# Designing an antibody against a CdiA toxin domain

The target is a CdiA toxin EC869-like domain-containing protein from Micromonosporaceae, possibly just one domain of it. The binding site spans a helix, neighbouring strands and nearby loops.

Target sequence: MDEMGLKGMPAPNNPTIDAFDPVTGTATSIKTKALHEGFYNGKALQTELRRDVRKLERYEGKTFGDAVINKDDIRHRQLIVGIPSGTVSNEQYAAMVDGYRYGLKRQVDVIYVIVK

Starting antibody Fv: VH: EVQLVESGGALVQPGRSLRLSCAASGFTGSGGASHWVRQAPGKGLEWVSGIDWNGDKTGYADSVKGRFTISRDNAKNSLYLQVNSLRAEDTALYYCVKGLPFLDGDNPWNFGADYWGQGTLVTVSS VL: DIVMTQFPLSLPVTPGEPASISCRSSQSLRNSNGNDLLDWYLQKPGQSPQLLIYLASNRLSGVPDRFSGSGSGTDFTLKISRVEAEDVGVYYCMQGLEDLTFGQGTRLEIK

The two are predicted to dock like this:
Amino acid sequence: MDEMGLKGMPAPNNPTIDAFDPVTGTATSIKTKALHEGFYNGKALQTELRRDVRKLERYEGKTFGDAVINKDDIRHRQLIVGIPSGTVSNEQYAAMVDGYRYGLKRQVDVIYVIVK
Amino acid sequence: EVQLVESGGALVQPGRSLRLSCAASGFTGSGGASHWVRQAPGKGLEWVSGIDWNGDKTGYADSVKGRFTISRDNAKNSLYLQVNSLRAEDTALYYCVKGLPFLDGDNPWNFGADYWGQGTLVTVSS
Amino acid sequence: DIVMTQFPLSLPVTPGEPASISCRSSQSLRNSNGNDLLDWYLQKPGQSPQLLIYLASNRLSGVPDRFSGSGSGTDFTLKISRVEAEDVGVYYCMQGLEDLTFGQGTRLEIK
């Protein structure tokens, strides 16, 4: 979390979010995408990023039972995507741009961060 | 439907200062870098300054270093440019710009400007 | 300081015909990751600029597929396979490698 600049408190045992900041009302989901391994072509990456955005867009707080987060407490939705150091292909970049713009339309703030 | 709206441009004498502001109407998010780009009347585009998504890194064109300061307030979804010691050559339409989230460890200032405001006019006249 | 040179500066085109705009940089725009940091923008009359192509060849979603970017290193080309009336405006290339700089612009007009 510190490496990605995350603020707020961890939300352990929440299947959708990793942190919630009650001061700003920010619900944060954190994903790491191992772009340099396996089948991460542009299409697969785009599909996963869009899915991650939809999951966070649809998060309503109380639905997951262990967090004291009401729907009205959520003022911001943030998806932080960790990208390992190394080359990102133009096709992967296009998928990341798509995920970012998809998030904008759904009021999900997609942020890419390089991680070691 | 994202709209970036600049304000603070005015007609001023050389040596004066202005504070330019950019507010988003609609959801723009904080991802990607934000920039100021200017266009002098009848001229081309000139990058002025950039700031990363969390405000940790800033950059300036040589022509404005030491005189201009970029900042952002993510809670207000706003971008600012403090423009000091204005000169005649600073006369331009100043655009607020939101860039694509382009990652490059060697070049932290990605410029793929997806959203542009309509600009705010700064005129510096003696 | 990377100088960006566009050619031609004025480009009259018959509707329905192709157009090609060249951009040359004073040094390679390829970063250590192998990406060419070259964007193409269109500024339509009375409007703010809009992004067409990034990383030399990536078309932004929503940009018509008649636009394509190619080239690498120092020489880049924007092509419009079939020019339409809405394509009128000034086209700028921009390098993102050092001291971000734009080309001087290419004015595309319907003749």

Numbering runs sequentially along each chain. H: and L: mark the antibody's heavy and light chains, and unprefixed residues belong to the target. All structures and binding changes here are computed, not measured in a laboratory.

## Variant 1

Do H:glycine 31 to asparagine, H:aspartate 56 to serine and H:leucine 103 to glutamine weaken or strengthen association?

They are predicted to strengthen it, making this the current lead. In CDR-H3, H:Leu103 lay against Ile83, Met96, Tyr112 and Ile114, whereas H:Gln103 pairs backbone to backbone with Tyr112 and Ile114. H:Pro101 also bonds to the Tyr112 backbone, so strand-like pairing may explain the gain. H:Asn31 adds CDR-H1 packing against Tyr100 and Asp109, while H:56 stays clear of the target.

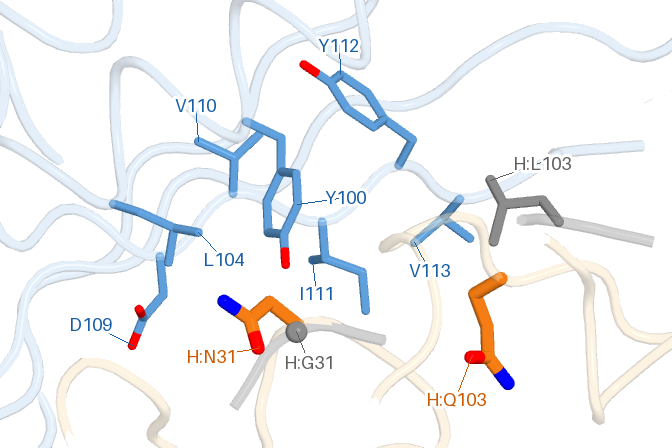
H:leucine 103 to glutamine and H:glycine 31 to asparagine near Asp109 and Tyr112, with old side chains gray, new ones orange and target residues blue. Throughout, dashed lines are the polar contacts of just the one model drawn; a bond that most other predictions lack is treated as absent in the text.

## Variant 2

True or false: with H:phenylalanine 102 to valine, H:proline 108 to aspartate and L:asparagine 33 to aspartate, the antibody binds less tightly than the current lead.

True; predicted binding is far weaker. The H:Phe102 ring in CDR-H3 spans Tyr93, Met96, Val97 and Tyr112. Valine reaches only Tyr112, probably underfilling this hydrophobic patch, and the antibody shifts. H:108 and L:33 (CDR-L1) make little or no contact either way.

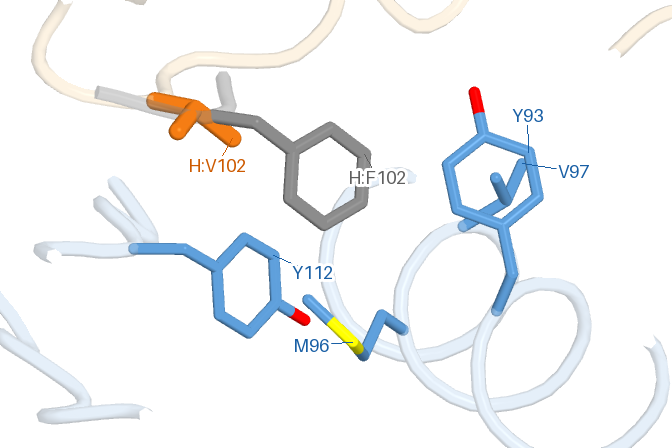
H:phenylalanine 102 to valine beside Tyr93, Met96, Val97 and Tyr112.

## Variant 3

How is binding affected by H:leucine 100 to phenylalanine and H:aspartate 114 to proline?

Positively, in the prediction, and this becomes the current lead. Both sit in CDR-H3. Leucine touched only Val97, while the larger ring also reaches Tyr100, plausibly covering more of the helix. H:Asp114 only grazed Tyr100 and Arg101, so proline gives up little.

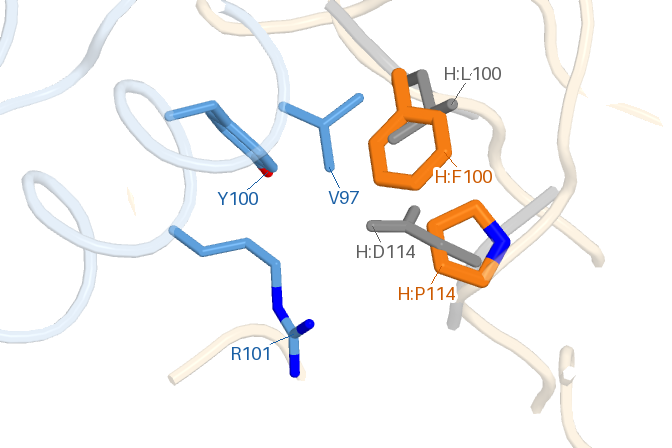
H:leucine 100 to phenylalanine and H:aspartate 114 to proline near Val97, Tyr100 and Arg101.

## Variant 4

On this new background, do H:phenylalanine 102 to valine, H:proline 108 to aspartate and L:asparagine 33 to aspartate weaken or strengthen association?

They are predicted to weaken it sharply. No reliable bound arrangement emerges, so new contacts cannot be read, though losing the H:Phe102 ring is again a suspect.

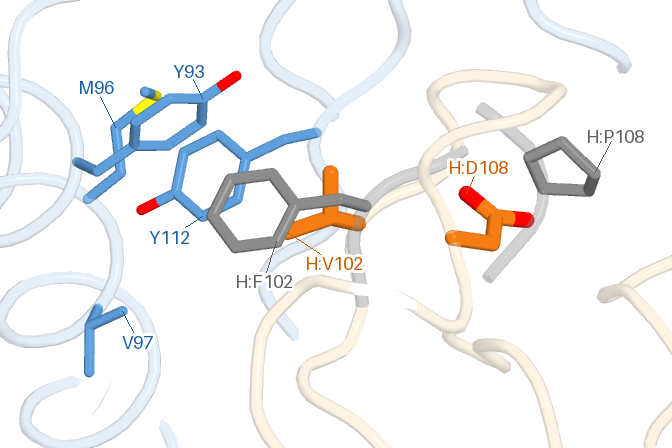
H:phenylalanine 102 to valine and H:proline 108 to aspartate, overlaid on the earlier pose with Tyr93, Met96 and Tyr112.

## Variant 5

True or false: H:phenylalanine 27 to tyrosine, L:tyrosine 54 to serine and L:leucine 60 to phenylalanine loosen binding.

True, and the predicted loss is large. Framework residue L:Tyr54 rested on Val97, a nonpolar contact that little serine does not replace. In CDR-H1, H:Tyr27 keeps Leu104 but loses Gln107, Val108 and Asp109. The pose moves, and L:60 in CDR-L2 trades Arg101 for Tyr93 and Val97.

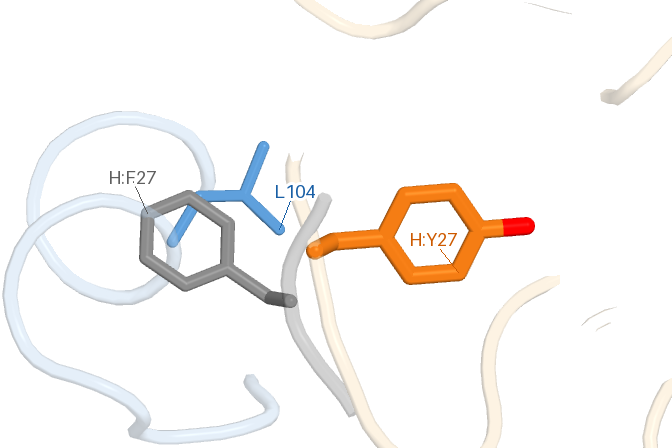
H:phenylalanine 27 to tyrosine beside Leu104.

## Variant 6

How is binding affected by H:threonine 28 to serine, H:glycine 29 to aspartate and H:proline 101 to threonine?

Very negatively, as modelled. H:Pro101 lay against Tyr100 and bonded to the Tyr112 backbone, whereas threonine only brushes Tyr112 in a shifted pose. Proline's rigidity may hold the loop in shape for pairing. In CDR-H1, H:Ser28 gains a hydrogen bond to Asp109, while H:29 loses its faint contact there.

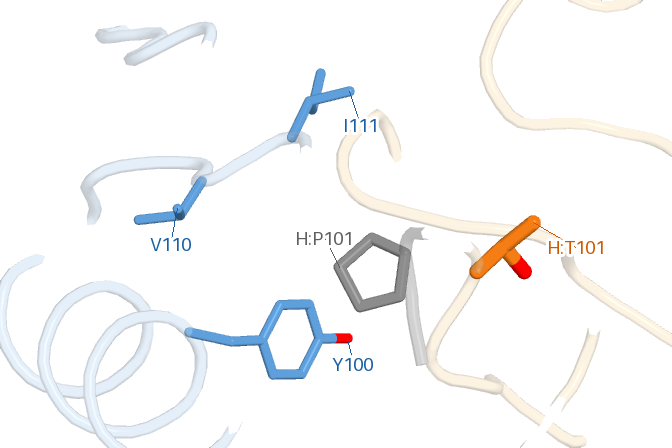
H:proline 101 to threonine near Tyr100, Val110 and Ile111.

## Variant 7

Do H:proline 114 to aspartate, L:leucine 60 to phenylalanine and L:glutamate 98 to serine weaken or strengthen association?

They are predicted to strengthen it, and all three pass into the current lead. In an adjusted pose, the restored H:Asp114 forms a salt bridge with Arg101 and a hydrogen bond with Tyr100, where proline had no contact. L:Phe60 lies against Arg101, as leucine did, and L:98 in CDR-L3 stays off the target. Charge pairing may help, but aspartate's removal also accompanied a gain, so context seems to matter.

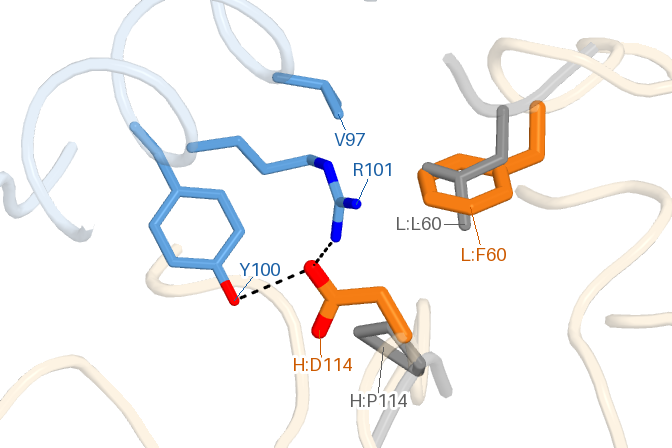
L:leucine 60 to phenylalanine and H:proline 114 to aspartate near Tyr100 and Arg101.

## Variant 8

True or false: H:proline 101 to glycine, H:phenylalanine 102 to valine and L:asparagine 33 to aspartate loosen binding.

True; computed binding falls steeply. Glycine loses proline's packing on Tyr100, Val110 and Ile111 and its bond to Tyr112, perhaps because the loop slackens. Valine gains Ile114 but loses Met96. L:Asp33 exchanges a hydrogen bond to Gly86 for bonds to Val88 and Tyr93.

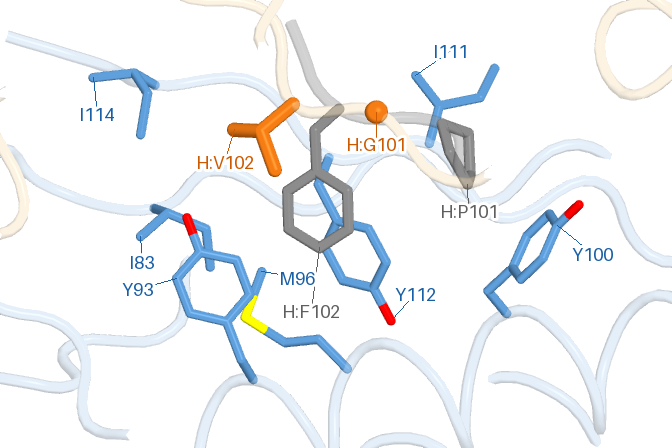
H:phenylalanine 102 to valine and H:proline 101 to glycine near Tyr93, Met96 and Tyr112.

## Variant 9

How is binding affected by H:serine 30 to threonine, H:glycine 99 to phenylalanine and L:leucine 55 to isoleucine?

It isn't, really, in the prediction, so the current lead stays. H:Thr30 keeps one of serine's two hydrogen bonds to Asp109. H:99 in CDR-H3 still only skims Tyr100, and L:55 in CDR-L2 remains against Tyr93.

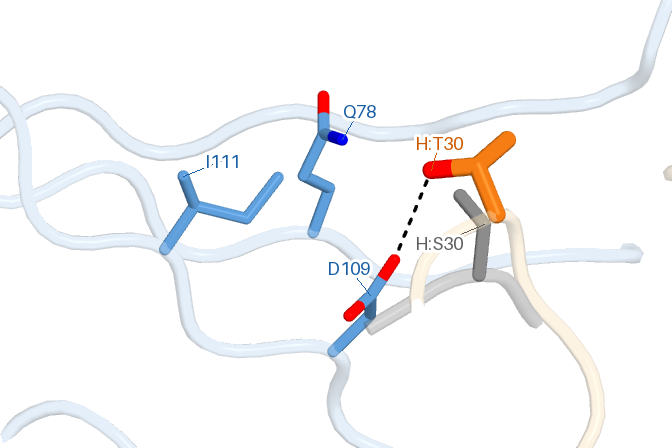
H:serine 30 to threonine near Gln78, Asp109 and Ile111.

## Variant 10

Do H:glycine 29 to serine and H:aspartate 106 to asparagine weaken or strengthen association?

Neither, as modelled, and they are not kept. H:29 loses only glancing contacts with His76 and Asp109, and H:106 in CDR-H3 has no lasting contact in either form.

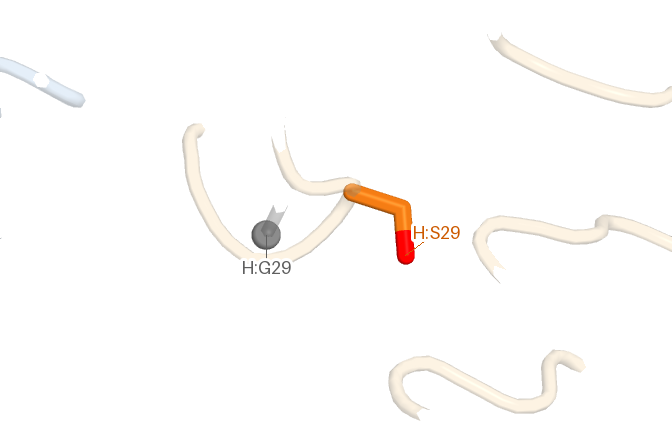
H:glycine 29 to serine, with no target residue close enough to draw.

## Variant 11

True or false: H:tyrosine 115 to lysine and L:asparagine 58 to isoleucine loosen binding.

False; predicted binding is roughly equal, and the current lead stands. Lysine gives up the contacts H:Tyr115 made from CDR-H3 to Arg101 and Leu104. In CDR-L2, L:Ile58 keeps Asn90 and adds Tyr93, possibly offsetting that loss.

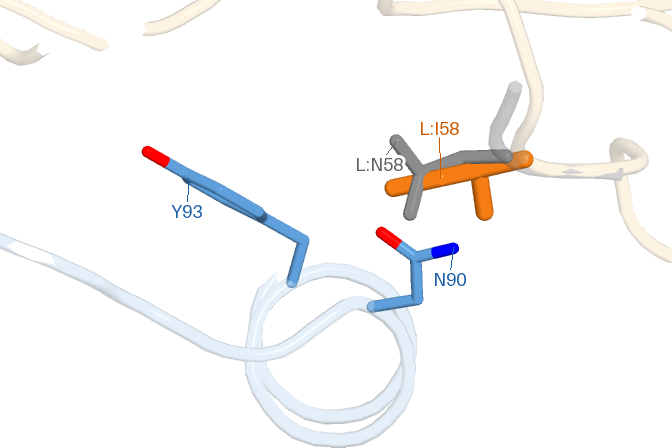
L:asparagine 58 to isoleucine beside Asn90 and Tyr93.

## Variant 12

How is binding affected by H:tryptophan 53 to threonine, H:phenylalanine 100 to leucine and H:tyrosine 115 to aspartate?

Negatively, by the prediction. Three aromatic side chains go and the pose shifts: H:53 in CDR-H2 loses Ile111, H:100 loses Tyr100, and H:115 loses Arg101 and Leu104. Reduced packing is the likely cause, though no single substitution can be blamed.

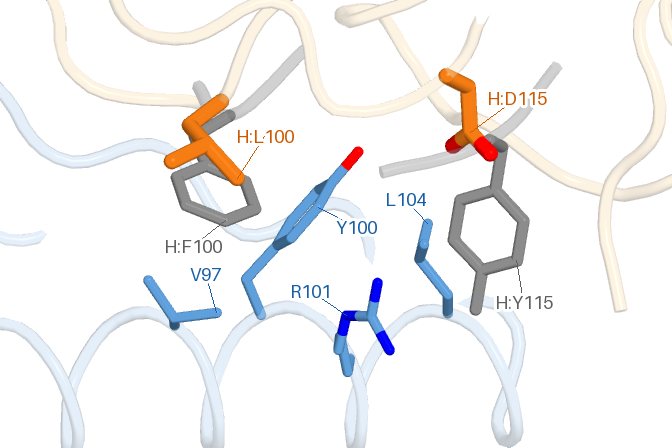
H:tyrosine 115 to aspartate and H:phenylalanine 100 to leucine near Tyr100, Arg101 and Leu104.

## Variant 13

Do H:phenylalanine 27 to methionine, H:phenylalanine 102 to asparagine and H:tyrosine 115 to phenylalanine weaken or strengthen association?

They are predicted to weaken it greatly. H:Met27 retains Leu104, and H:Phe115 keeps its packing but loses the hydrogen bond to Arg101. Small, polar H:Asn102 leaves Tyr93, Met96 and Tyr112 altogether, probably the main cost, and the antibody repositions.

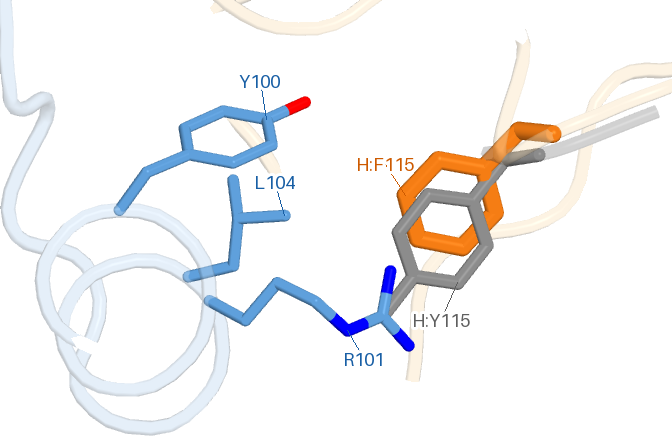
H:tyrosine 115 to phenylalanine near Tyr100, Arg101 and Leu104.

## Variant 14

True or false: H:phenylalanine 27 to arginine and L:serine 57 to threonine loosen binding.

False; computed binding is about level, and neither is kept. Arginine swaps packing on Leu104 for contact with Gln107 and a salt bridge to Asp109, apparently an even trade. L:57 in CDR-L2 stays at the fringe of Asn90.

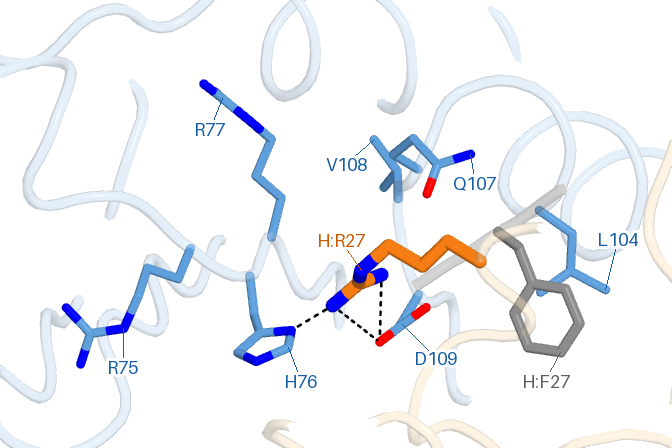
H:phenylalanine 27 to arginine near Leu104, Gln107 and Asp109.

## Variant 15

How is binding affected by H:glycine 26 to arginine, H:phenylalanine 102 to tyrosine and H:aspartate 104 to threonine?

Very negatively, as modelled. Tyrosine keeps the ring's contacts and adds a hydrogen bond to Tyr93, yet H:Gln103 loses both backbone pairings, suggesting a disturbed CDR-H3. H:104 leaves Ile114, and H:26 in CDR-H1 bonds to Leu104 instead of Gln107. The contacts do not single out a cause.

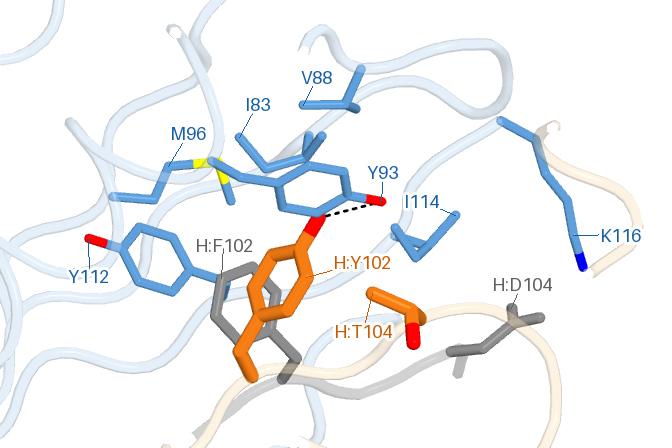
H:phenylalanine 102 to tyrosine and H:aspartate 104 to threonine near Tyr93, Tyr112 and Ile114.

## Variant 16

Do H:proline 101 to glycine, L:asparagine 33 to aspartate and L:phenylalanine 60 to leucine weaken or strengthen association?

They are predicted to weaken it severely. H:Gly101 loses all of proline's contacts, and H:Gln103 unpairs from Ile114, again suggesting that the loop needs proline's shape. L:Asp33 moves from Gly86 to bond with Val88 and Tyr93, while L:Leu60 stays on Arg101.

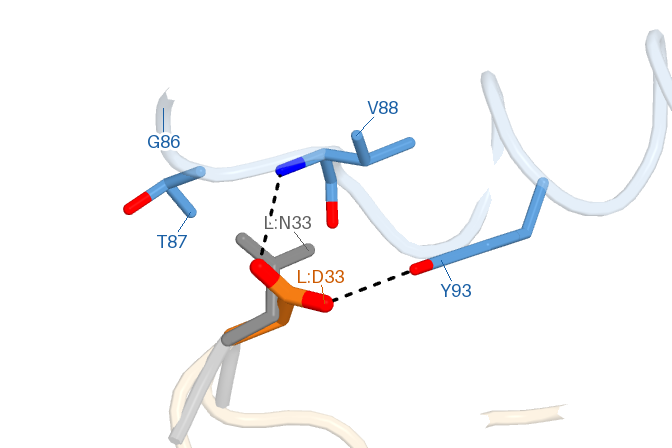
L:asparagine 33 to aspartate near Gly86, Val88 and Tyr93.

## The best design

Variant 7 is the best overall, predicted to bind far better than the starting antibody through a confidently modelled interface. It carries H:Asn31, H:Ser56, H:Phe100, H:Gln103, L:Phe60 and L:Ser98, with the original H:Asp114 restored.

Final sequence: VH: EVQLVESGGALVQPGRSLRLSCAASGFTGSNGASHWVRQAPGKGLEWVSGIDWNGSKTGYADSVKGRFTISRDNAKNSLYLQVNSLRAEDTALYYCVKGFPFQDGDNPWNFGADYWGQGTLVTVSS VL: DIVMTQFPLSLPVTPGEPASISCRSSQSLRNSNGNDLLDWYLQKPGQSPQLLIYLASNRFSGVPDRFSGSGSGTDFTLKISRVEAEDVGVYYCMQGLSDLTFGQGTRLEIK

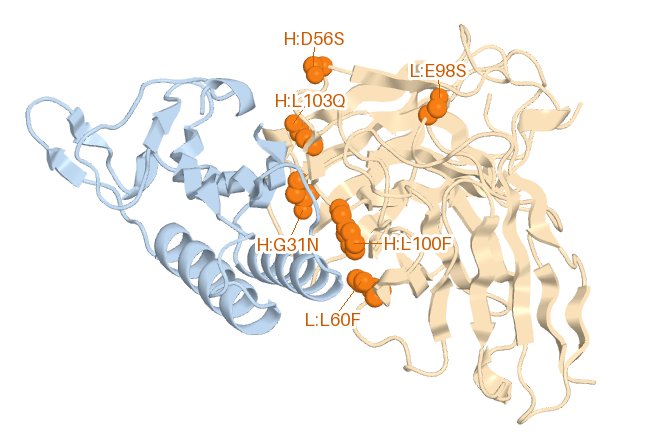
The final complex, with the target pale blue, the antibody pale orange and side chains changed from the start as orange spheres.

## What this target wants

The predictions favor a CDR-H3 that covers the helix while pairing with the strand. That means an aromatic ring at H:100 against Val97 and Tyr100, rigid proline at H:101, phenylalanine at H:102 against Tyr93, Met96 and Tyr112, and H:Gln103 with its backbone bonded to Tyr112 and Ile114. H:Asp114 and L:Phe60 meet Arg101, L:Tyr54 covers Val97, and polar CDR-H1 residues meet Asp109. Peripheral positions such as H:99, H:106 and L:57 look tolerant.

The predictions disfavor replacing H:Pro101 or H:Phe102, even the latter with tyrosine, and removing several aromatic contacts at once. Aspartate at L:33 appears only in much weaker variants, but always alongside a change at H:101 or H:102. Because every variant combines substitutions, these preferences remain inferences.